The target was a MarR family winged helix-turn-helix transcriptional regulator from Enterobacterales.

Target sequence: MFSSEISEFRYQLTRLARQLRRISQNDPQSWSRMLVVSAIDRMGNNVTPSELAMAEDIYSSNLAVILRQLEEEGMVERKTDATDRRKTRVRLTEKGCSVLAETPR

Starting binder sequence: QPSFYELARNKESRELGRAVLRALRVMQGGEEEEEEEEEEYGGLSKKEIADILKSFPPEDLKDLVEFAKLFQ

The two are predicted to dock like this:
């Protein structure tokens, strides 16, 4: 194919969009879980659920379900806040961090 | 068929997503064009990518943007 880089870019975009649509249809909870994992990492890997719910504009009840799922899968862990024992902090485990690590070729 | 985990870790998929987000800032006039000549992806500049995105299906573009935001 002698077509421009434009044709290749369109092809790659289209392919990625189709893959994402299929995931959205077959496993819609996977988006929510990845959004939460990414948010925990982006916010410093030591966040309260309240901070996380606010930052991601997610209802607290929905976030609690997602965090429980992630904890059961070994992706996140909870600990008592160092300065306020009434608060719980959430961080990614090594397994959770590896989900965001790029795969080498 | 890759899982969402495999897709989210894929370097090329992430780079593609980042290129889309940067180009969208150009489309919406929210970023200076000082880096207009800089290669973003596959030999294309932010502006060339933005032109492609103007004709791209809106529903597909929304999905690409949400994916890309995972890695910003």
């Amino acid at each position: 194919m002698f077509s421009s880089e434009i044709s290749e870019f369109r092809y790659q975009l289209t392919r990625l969009a189709r893959q994402l649509r299929r995931i959205s249809q077959n496993d819609p909870q996977s988006w929510s879980r990845m959004l939460v994992v990414s948010a925990i990492d982006r916010m410093g890997n030591n966040v309260t659920p309240s901070e996380l719910a606010m930052a991601e504009d997610i209802y607290s009840s929905n976030l609690a379900v997602i965090l429980r799922q992630l904890e059961e899968e070994g992706m996140v862990e909870r600990k008592t806040d160092a300065t306020d024992r009434r608060k719980t902090r959430v961080r990614l485990t090594e397994k959770g961090c590896s989900v965001l690590a790029e795969t080498p070729r | 068929q890759p899982s969402f985990y495999e897709l989210a870790r894929n370097k090329e998929s992430r780079e593609l997503g980042r290129a889309v987000l940067r180009a969208l800032r150009v489309m919406q006039g929210g970023e200076e064009e000082e880096e207009e000549e800089e290669e973003e992806y596959g030999g294309l500049s932010k502006k060339e990518i933005a032109d492609i995105l103007k004709s791209f299906p809106p529903e597909d573009l929304k999905d690409l943007v949400e994916f890309a935001k995972l890695f910003q």

All structures and outcomes described here were computed, and none was measured in a laboratory.

When G42A was applied to the starting binder, contact with the target was predicted to persist essentially unchanged. This loop position only grazed target E5, as either glycine or alanine, so the added methyl group apparently found little to pack against. Binder I52 lost its contact with target R10 at no evident cost. The starting design remained the parent sequence.

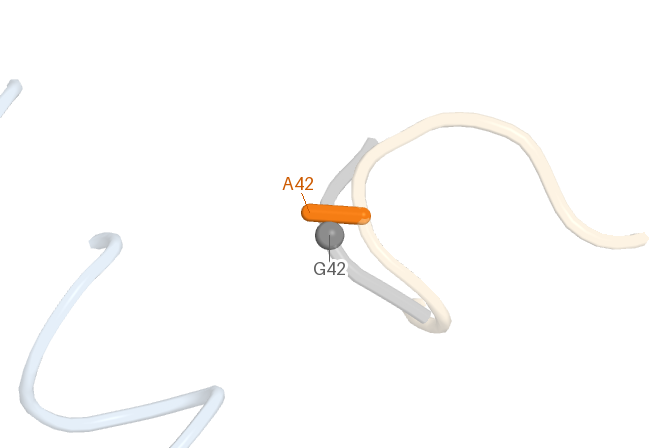
Close-up of G42A, with the old side chain in gray and the new one in orange; target residues are blue in the close-ups, but none lies near enough to appear here. The close-ups each come from a single predicted structure, whose polar contacts are dashed; only those that persist from model to model count as bonds in the text.

Once E59M was made, the binder was expected to grip the target about as tightly as the parent sequence did. Both glutamate and methionine at this helix 4 position hydrogen-bonded to target R21 through the binder backbone, which probably explains why the negative charge was dispensable. The substitution was not retained.

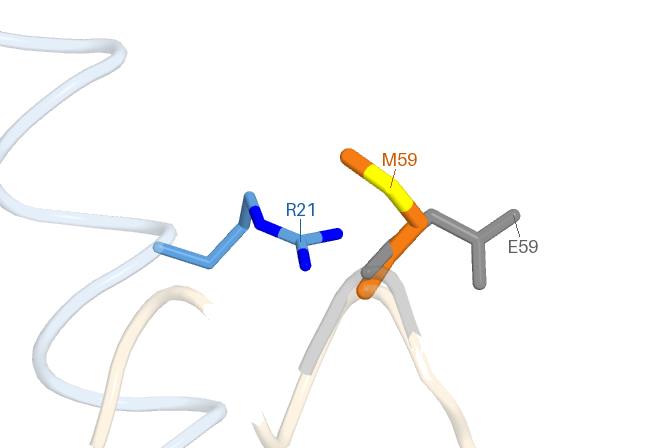
Close-up of E59M with target R21.

For V20W, predicted binding went down. The helix 2 valine had only brushed target L13, whereas tryptophan packed against it. However, binder L16 lost contact with target L16, binder F67 lost contact with target W31, and the backbone hydrogen bond from binder E59 to target R21 disappeared. The bulky indole may have disturbed more neighboring packing than it added, and the variant was discarded.

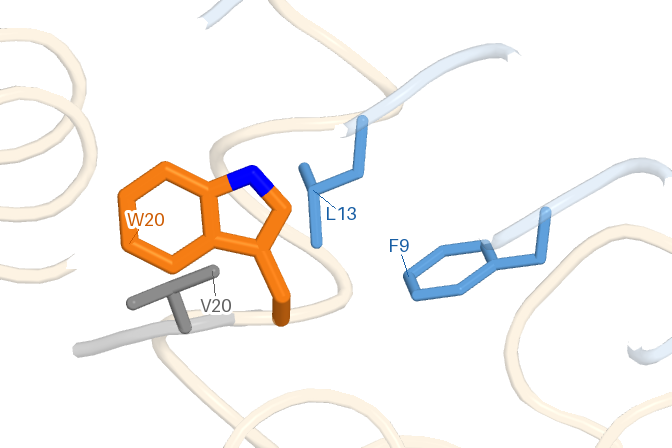
Close-up of V20W with target F9 and L13.

When F4I was applied, modelled binding held roughly steady. In helix 1, the phenylalanine had packed against target L20, I23, S30, W31 and M34, and isoleucine kept all of these except L20. Binder L7 also lost contact with target L20, while binder Y5 gained a hydrogen bond to target R33. This largely hydrophobic patch did not appear to require an aromatic ring. The parent sequence was kept.

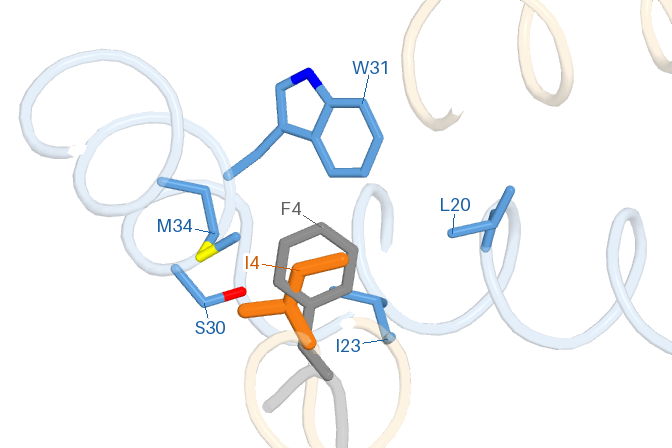
Close-up of F4I with target L20, I23, S30, W31 and M34.

With F56L in place, the computed grip on the target was about the same as that of the parent sequence. The loop phenylalanine had rested against target L13 and T14, which the smaller leucine scarcely reached. Binder R14 gained a salt bridge with target E102, and the backbone hydrogen bond from binder E59 to target R21 was lost. These changes may have offset one another, and the substitution was not carried forward.

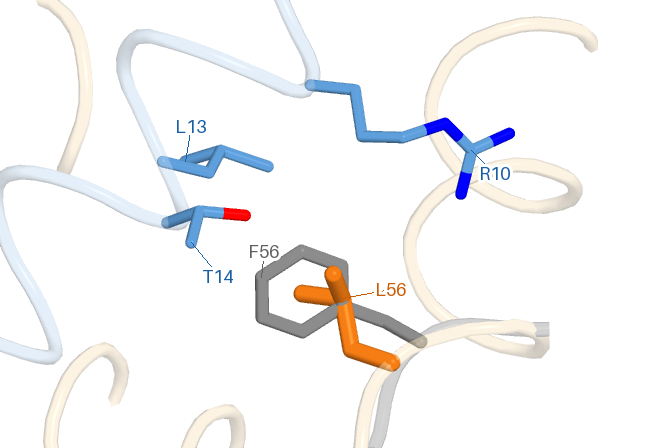
Close-up of F56L with target R10, L13 and T14.

The prediction for E66K was that binding went up. Glutamate and lysine both packed against target W31 from helix 4. Elsewhere, binder Y5 gained contact with target E73, and binder E59 lost its backbone hydrogen bond to target R21. Lysine may suit the tryptophan better, since both its methylene chain and its positive charge can interact favorably with an indole ring, although the contacts did not establish this. The variant became the parent sequence.

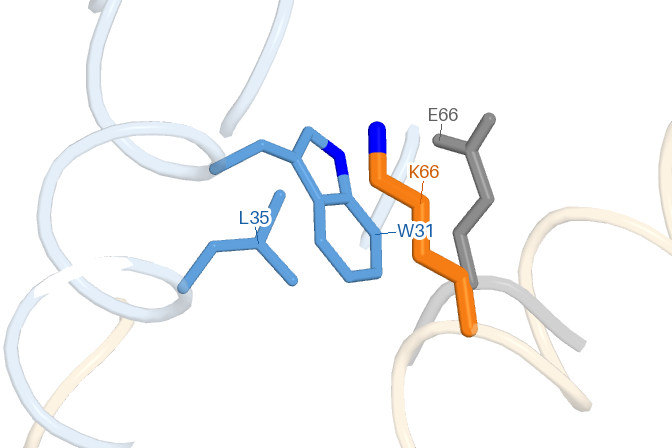
Close-up of E66K with target W31 and L35.

When L64K was applied to the new parent sequence, contact with the target was predicted to weaken sharply. The leucine, in helix 4, had packed against target L13, L16 and A17. With lysine, the binder could not be placed reliably on the target, so no new contacts could be assigned. The likely cause was the cost of burying a charge in a nonpolar patch. The variant was rejected.

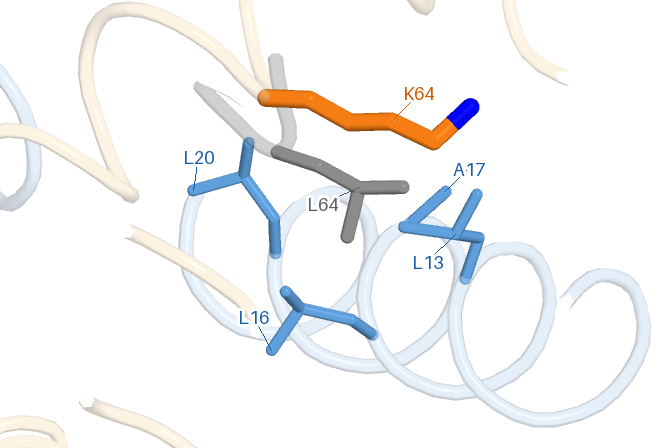
Close-up of L64K with target L13, L16, A17 and L20.

Once I52V was made, the binder was expected to hold the target about as firmly as the parent sequence did. The helix 3 isoleucine had contacted target I6 and F9, whereas valine contacted F9 and R10. Binder R9 also gained backbone-mediated hydrogen bonding with target T103. Either branched hydrophobic residue seemed sufficient to cover target F9, and isoleucine was retained.

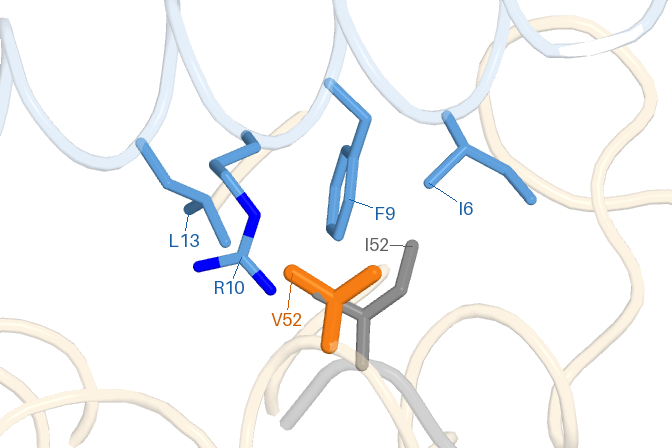
Close-up of I52V with target I6, F9, R10 and L13.

For I49L, modelled binding fell. Both isomers packed against target F9 from helix 3. Binder A19 gained contact with target F9 and binder F56 with target R10, while binder Q1 lost a hydrogen bond to the backbone of target Q19 and binder F71 lost contact with target L100. The altered branching may have shifted the binder slightly, but the local contacts did not explain the decline. The substitution was dropped.

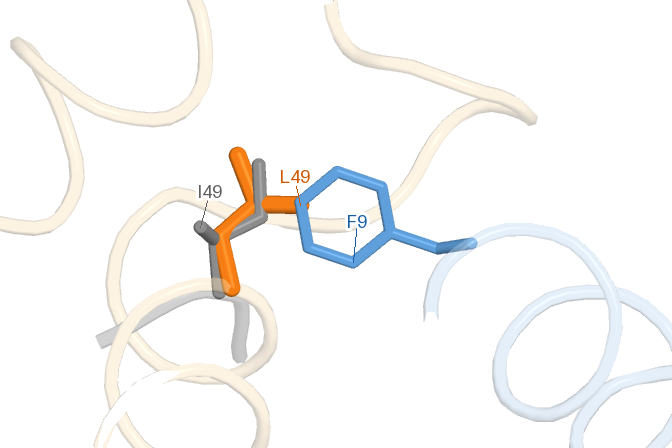
Close-up of I49L with target F9.

When R14L was applied, computed binding weakened greatly. From helix 2, the arginine had hydrogen-bonded to the backbone of target L100 and lain against target E102, whereas leucine contacted only target T103. Binder Q1 also lost its hydrogen bond to target Q19, and binder Y5 its packing against target E73. A side chain with neither hydrogen-bond donors nor positive charge was probably a poor match for a backbone carbonyl and a nearby glutamate. The parent sequence was unchanged.

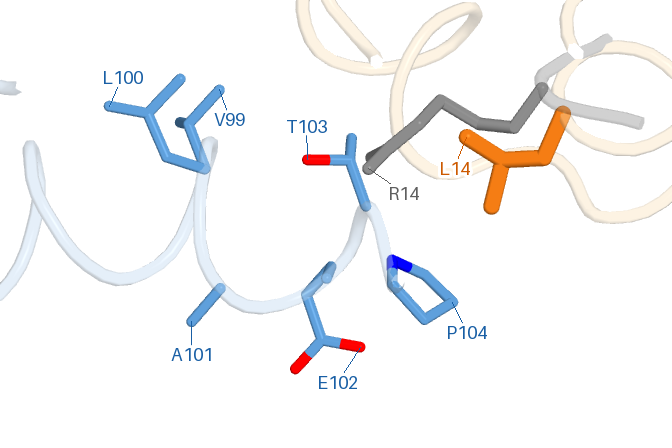
Close-up of R14L with target residues V99 through P104.

After L44V was introduced, the predicted grip roughly matched that of the parent sequence. The loop leucine had packed against target E5, I6 and F9, and the shorter valine no longer reached F9. New contacts between binder S13 and target L16, and between binder V20 and target L13, may have compensated. The substitution was not adopted.

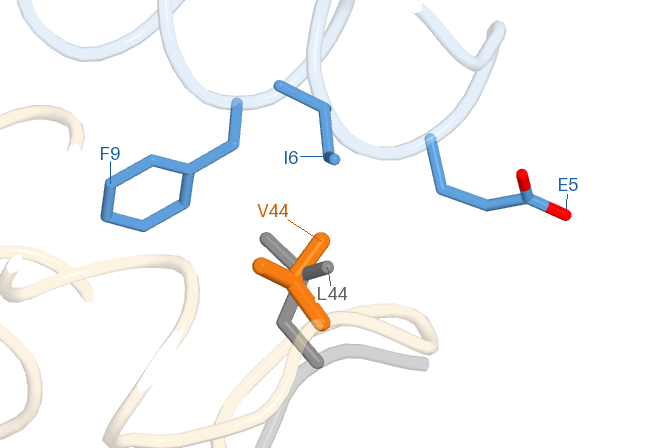
Close-up of L44V with target E5, I6 and F9.

The prediction for Y5F was a drop in binding. In the parent sequence, this helix 1 tyrosine packed against target M34, E73, M75 and V99 and hydrogen-bonded to E73. Phenylalanine kept M34, M75 and V99 and added target V37 and L70, but lost E73. The hydrogen bond from binder Q1 to target Q19 and the contact between binder F71 and target L100 also disappeared. The extra nonpolar packing apparently could not replace the hydroxyl's hydrogen bond, and tyrosine was kept.

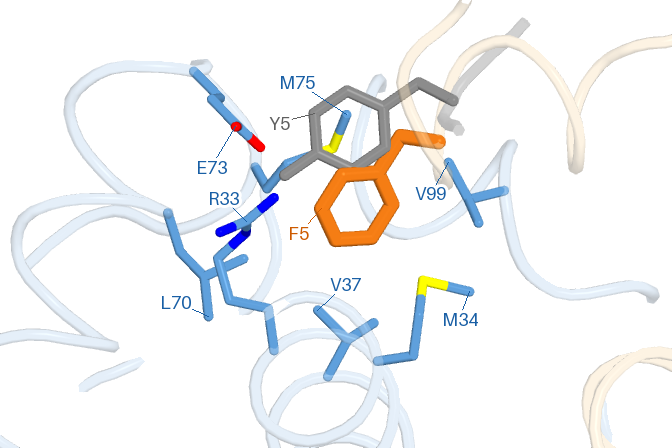
Close-up of Y5F with target R33, M34, V37, L70, E73, M75 and V99.

When K11R was applied, contact with the target was expected to stay much the same. The helix 2 lysine made only marginal contact with target E102, T103 and R105, and arginine only with E102. Binder S13 gained contact with target L16. Exchanging basic residues at such a peripheral position probably altered little, and the parent sequence stood.

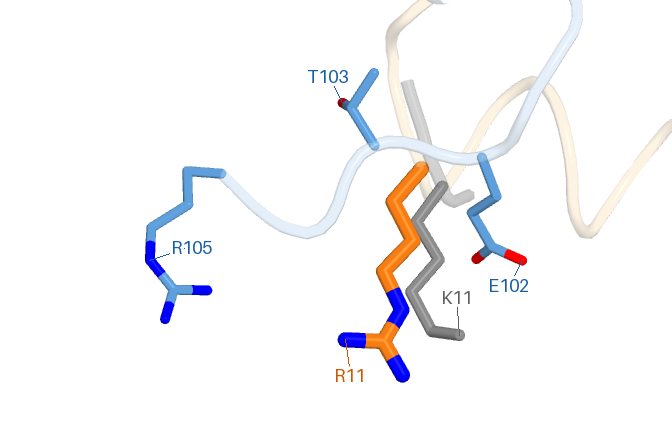
Close-up of K11R with target E102, T103 and R105.

Once L64M was made, the modelled binder gripped the target about as tightly as the parent sequence did. Methionine preserved the leucine's packing against target L13 and L16, though not A17. Taken with L64K, this suggested that the position needed nonpolar character more than an exact shape, since methionine and lysine are both long and flexible but only lysine is charged. Leucine was retained.

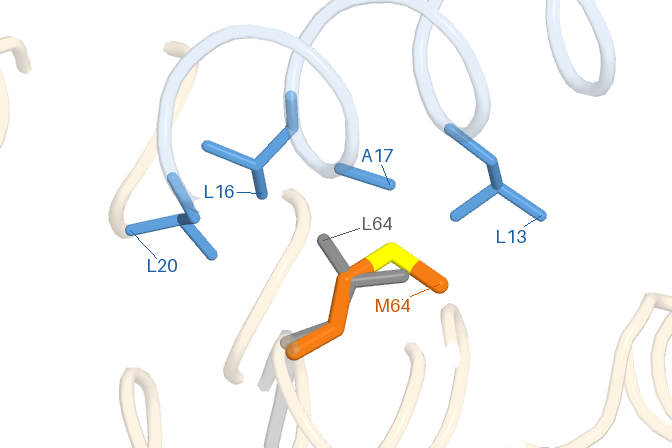
Close-up of L64M with target L13, L16, A17 and L20.

For Y41L, predicted binding was flat. Tyrosine and leucine at this loop position both packed against target F9, with no contact changes elsewhere. A hydrophobic surface seemed to be enough here, with no need for the ring or its hydroxyl. The substitution was not kept.

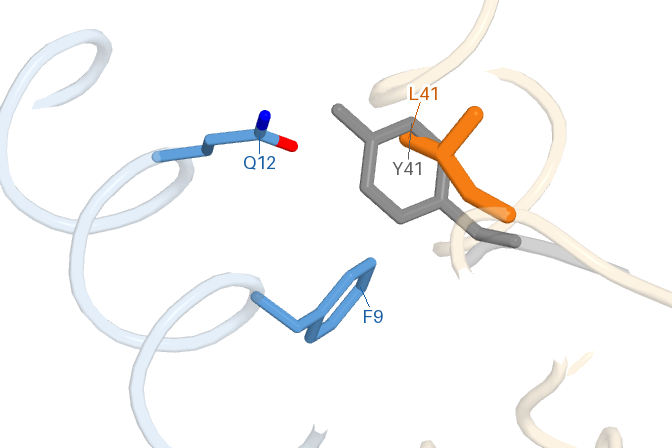
Close-up of Y41L with target F9 and Q12.

When F4L was applied, contact with the target was predicted to strengthen. Like the isoleucine tried earlier, leucine kept the phenylalanine's contacts with target I23, S30, W31 and M34 and gave up target L20. Binder L70 gained target W31 and lost target L35, binder F56 gained target R10, and binder F71 lost target L100. Leucine's shape may have let the neighboring helices settle better around target W31. The contacts at position 4 did not explain why it fared better than isoleucine, which had also been tested in a parent sequence lacking E66K. The substitution was carried forward.

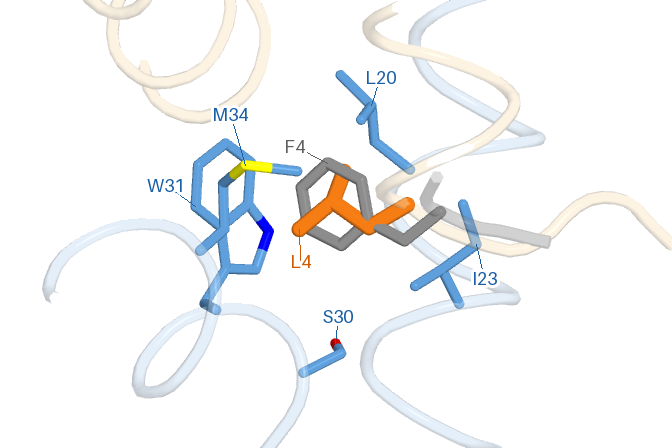
Close-up of F4L with target L20, I23, S30, W31 and M34.

The best design overall combined E66K and F4L. It was predicted to bind far better than the starting design, and its interface was modelled with confidence.

Final binder sequence: QPSLYELARNKESRELGRAVLRALRVMQGGEEEEEEEEEEYGGLSKKEIADILKSFPPEDLKDLVKFAKLFQ

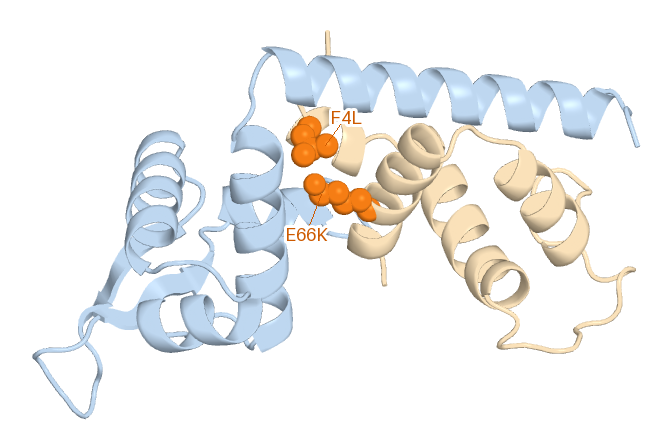
The whole final complex, with the target in pale blue, the binder in pale orange and the substituted side chains, L4 and K66, as orange spheres.

For this target, the predictions favored broad hydrophobic coverage with polar anchors at its edges. Binder L7, L16, L64 and F67 covered the nonpolar stripe formed by target L13, L16, A17 and L20, with leucine or methionine acceptable at position 64. Binder L4, K66, F67 and L70 gathered around target W31, where leucine was preferred to phenylalanine at position 4 and lysine to glutamate at position 66. Target F9 was enclosed by binder L16, Y41, L44, I49 and I52. Smaller hydrophobic residues were tolerated individually at positions 41, 44 and 52, and at 56 beside target L13, but isoleucine was favored over leucine at 49.

Among polar contacts, the predictions favored arginine at binder position 14, reaching the backbone of target L100 and the side chain of E102, and tyrosine at position 5, hydrogen-bonding to target E73. Binder D60 and D63 formed salt bridges with target R21, and binder R18 with target E102, although these residues were never varied. Positions 11, 42 and 59 were indifferent to the substitutions tried. The predictions argued most strongly against a charge at position 64 and loss of the arginine at 14, and also against removing the hydroxyl at 5 or placing a residue as large as tryptophan at 20.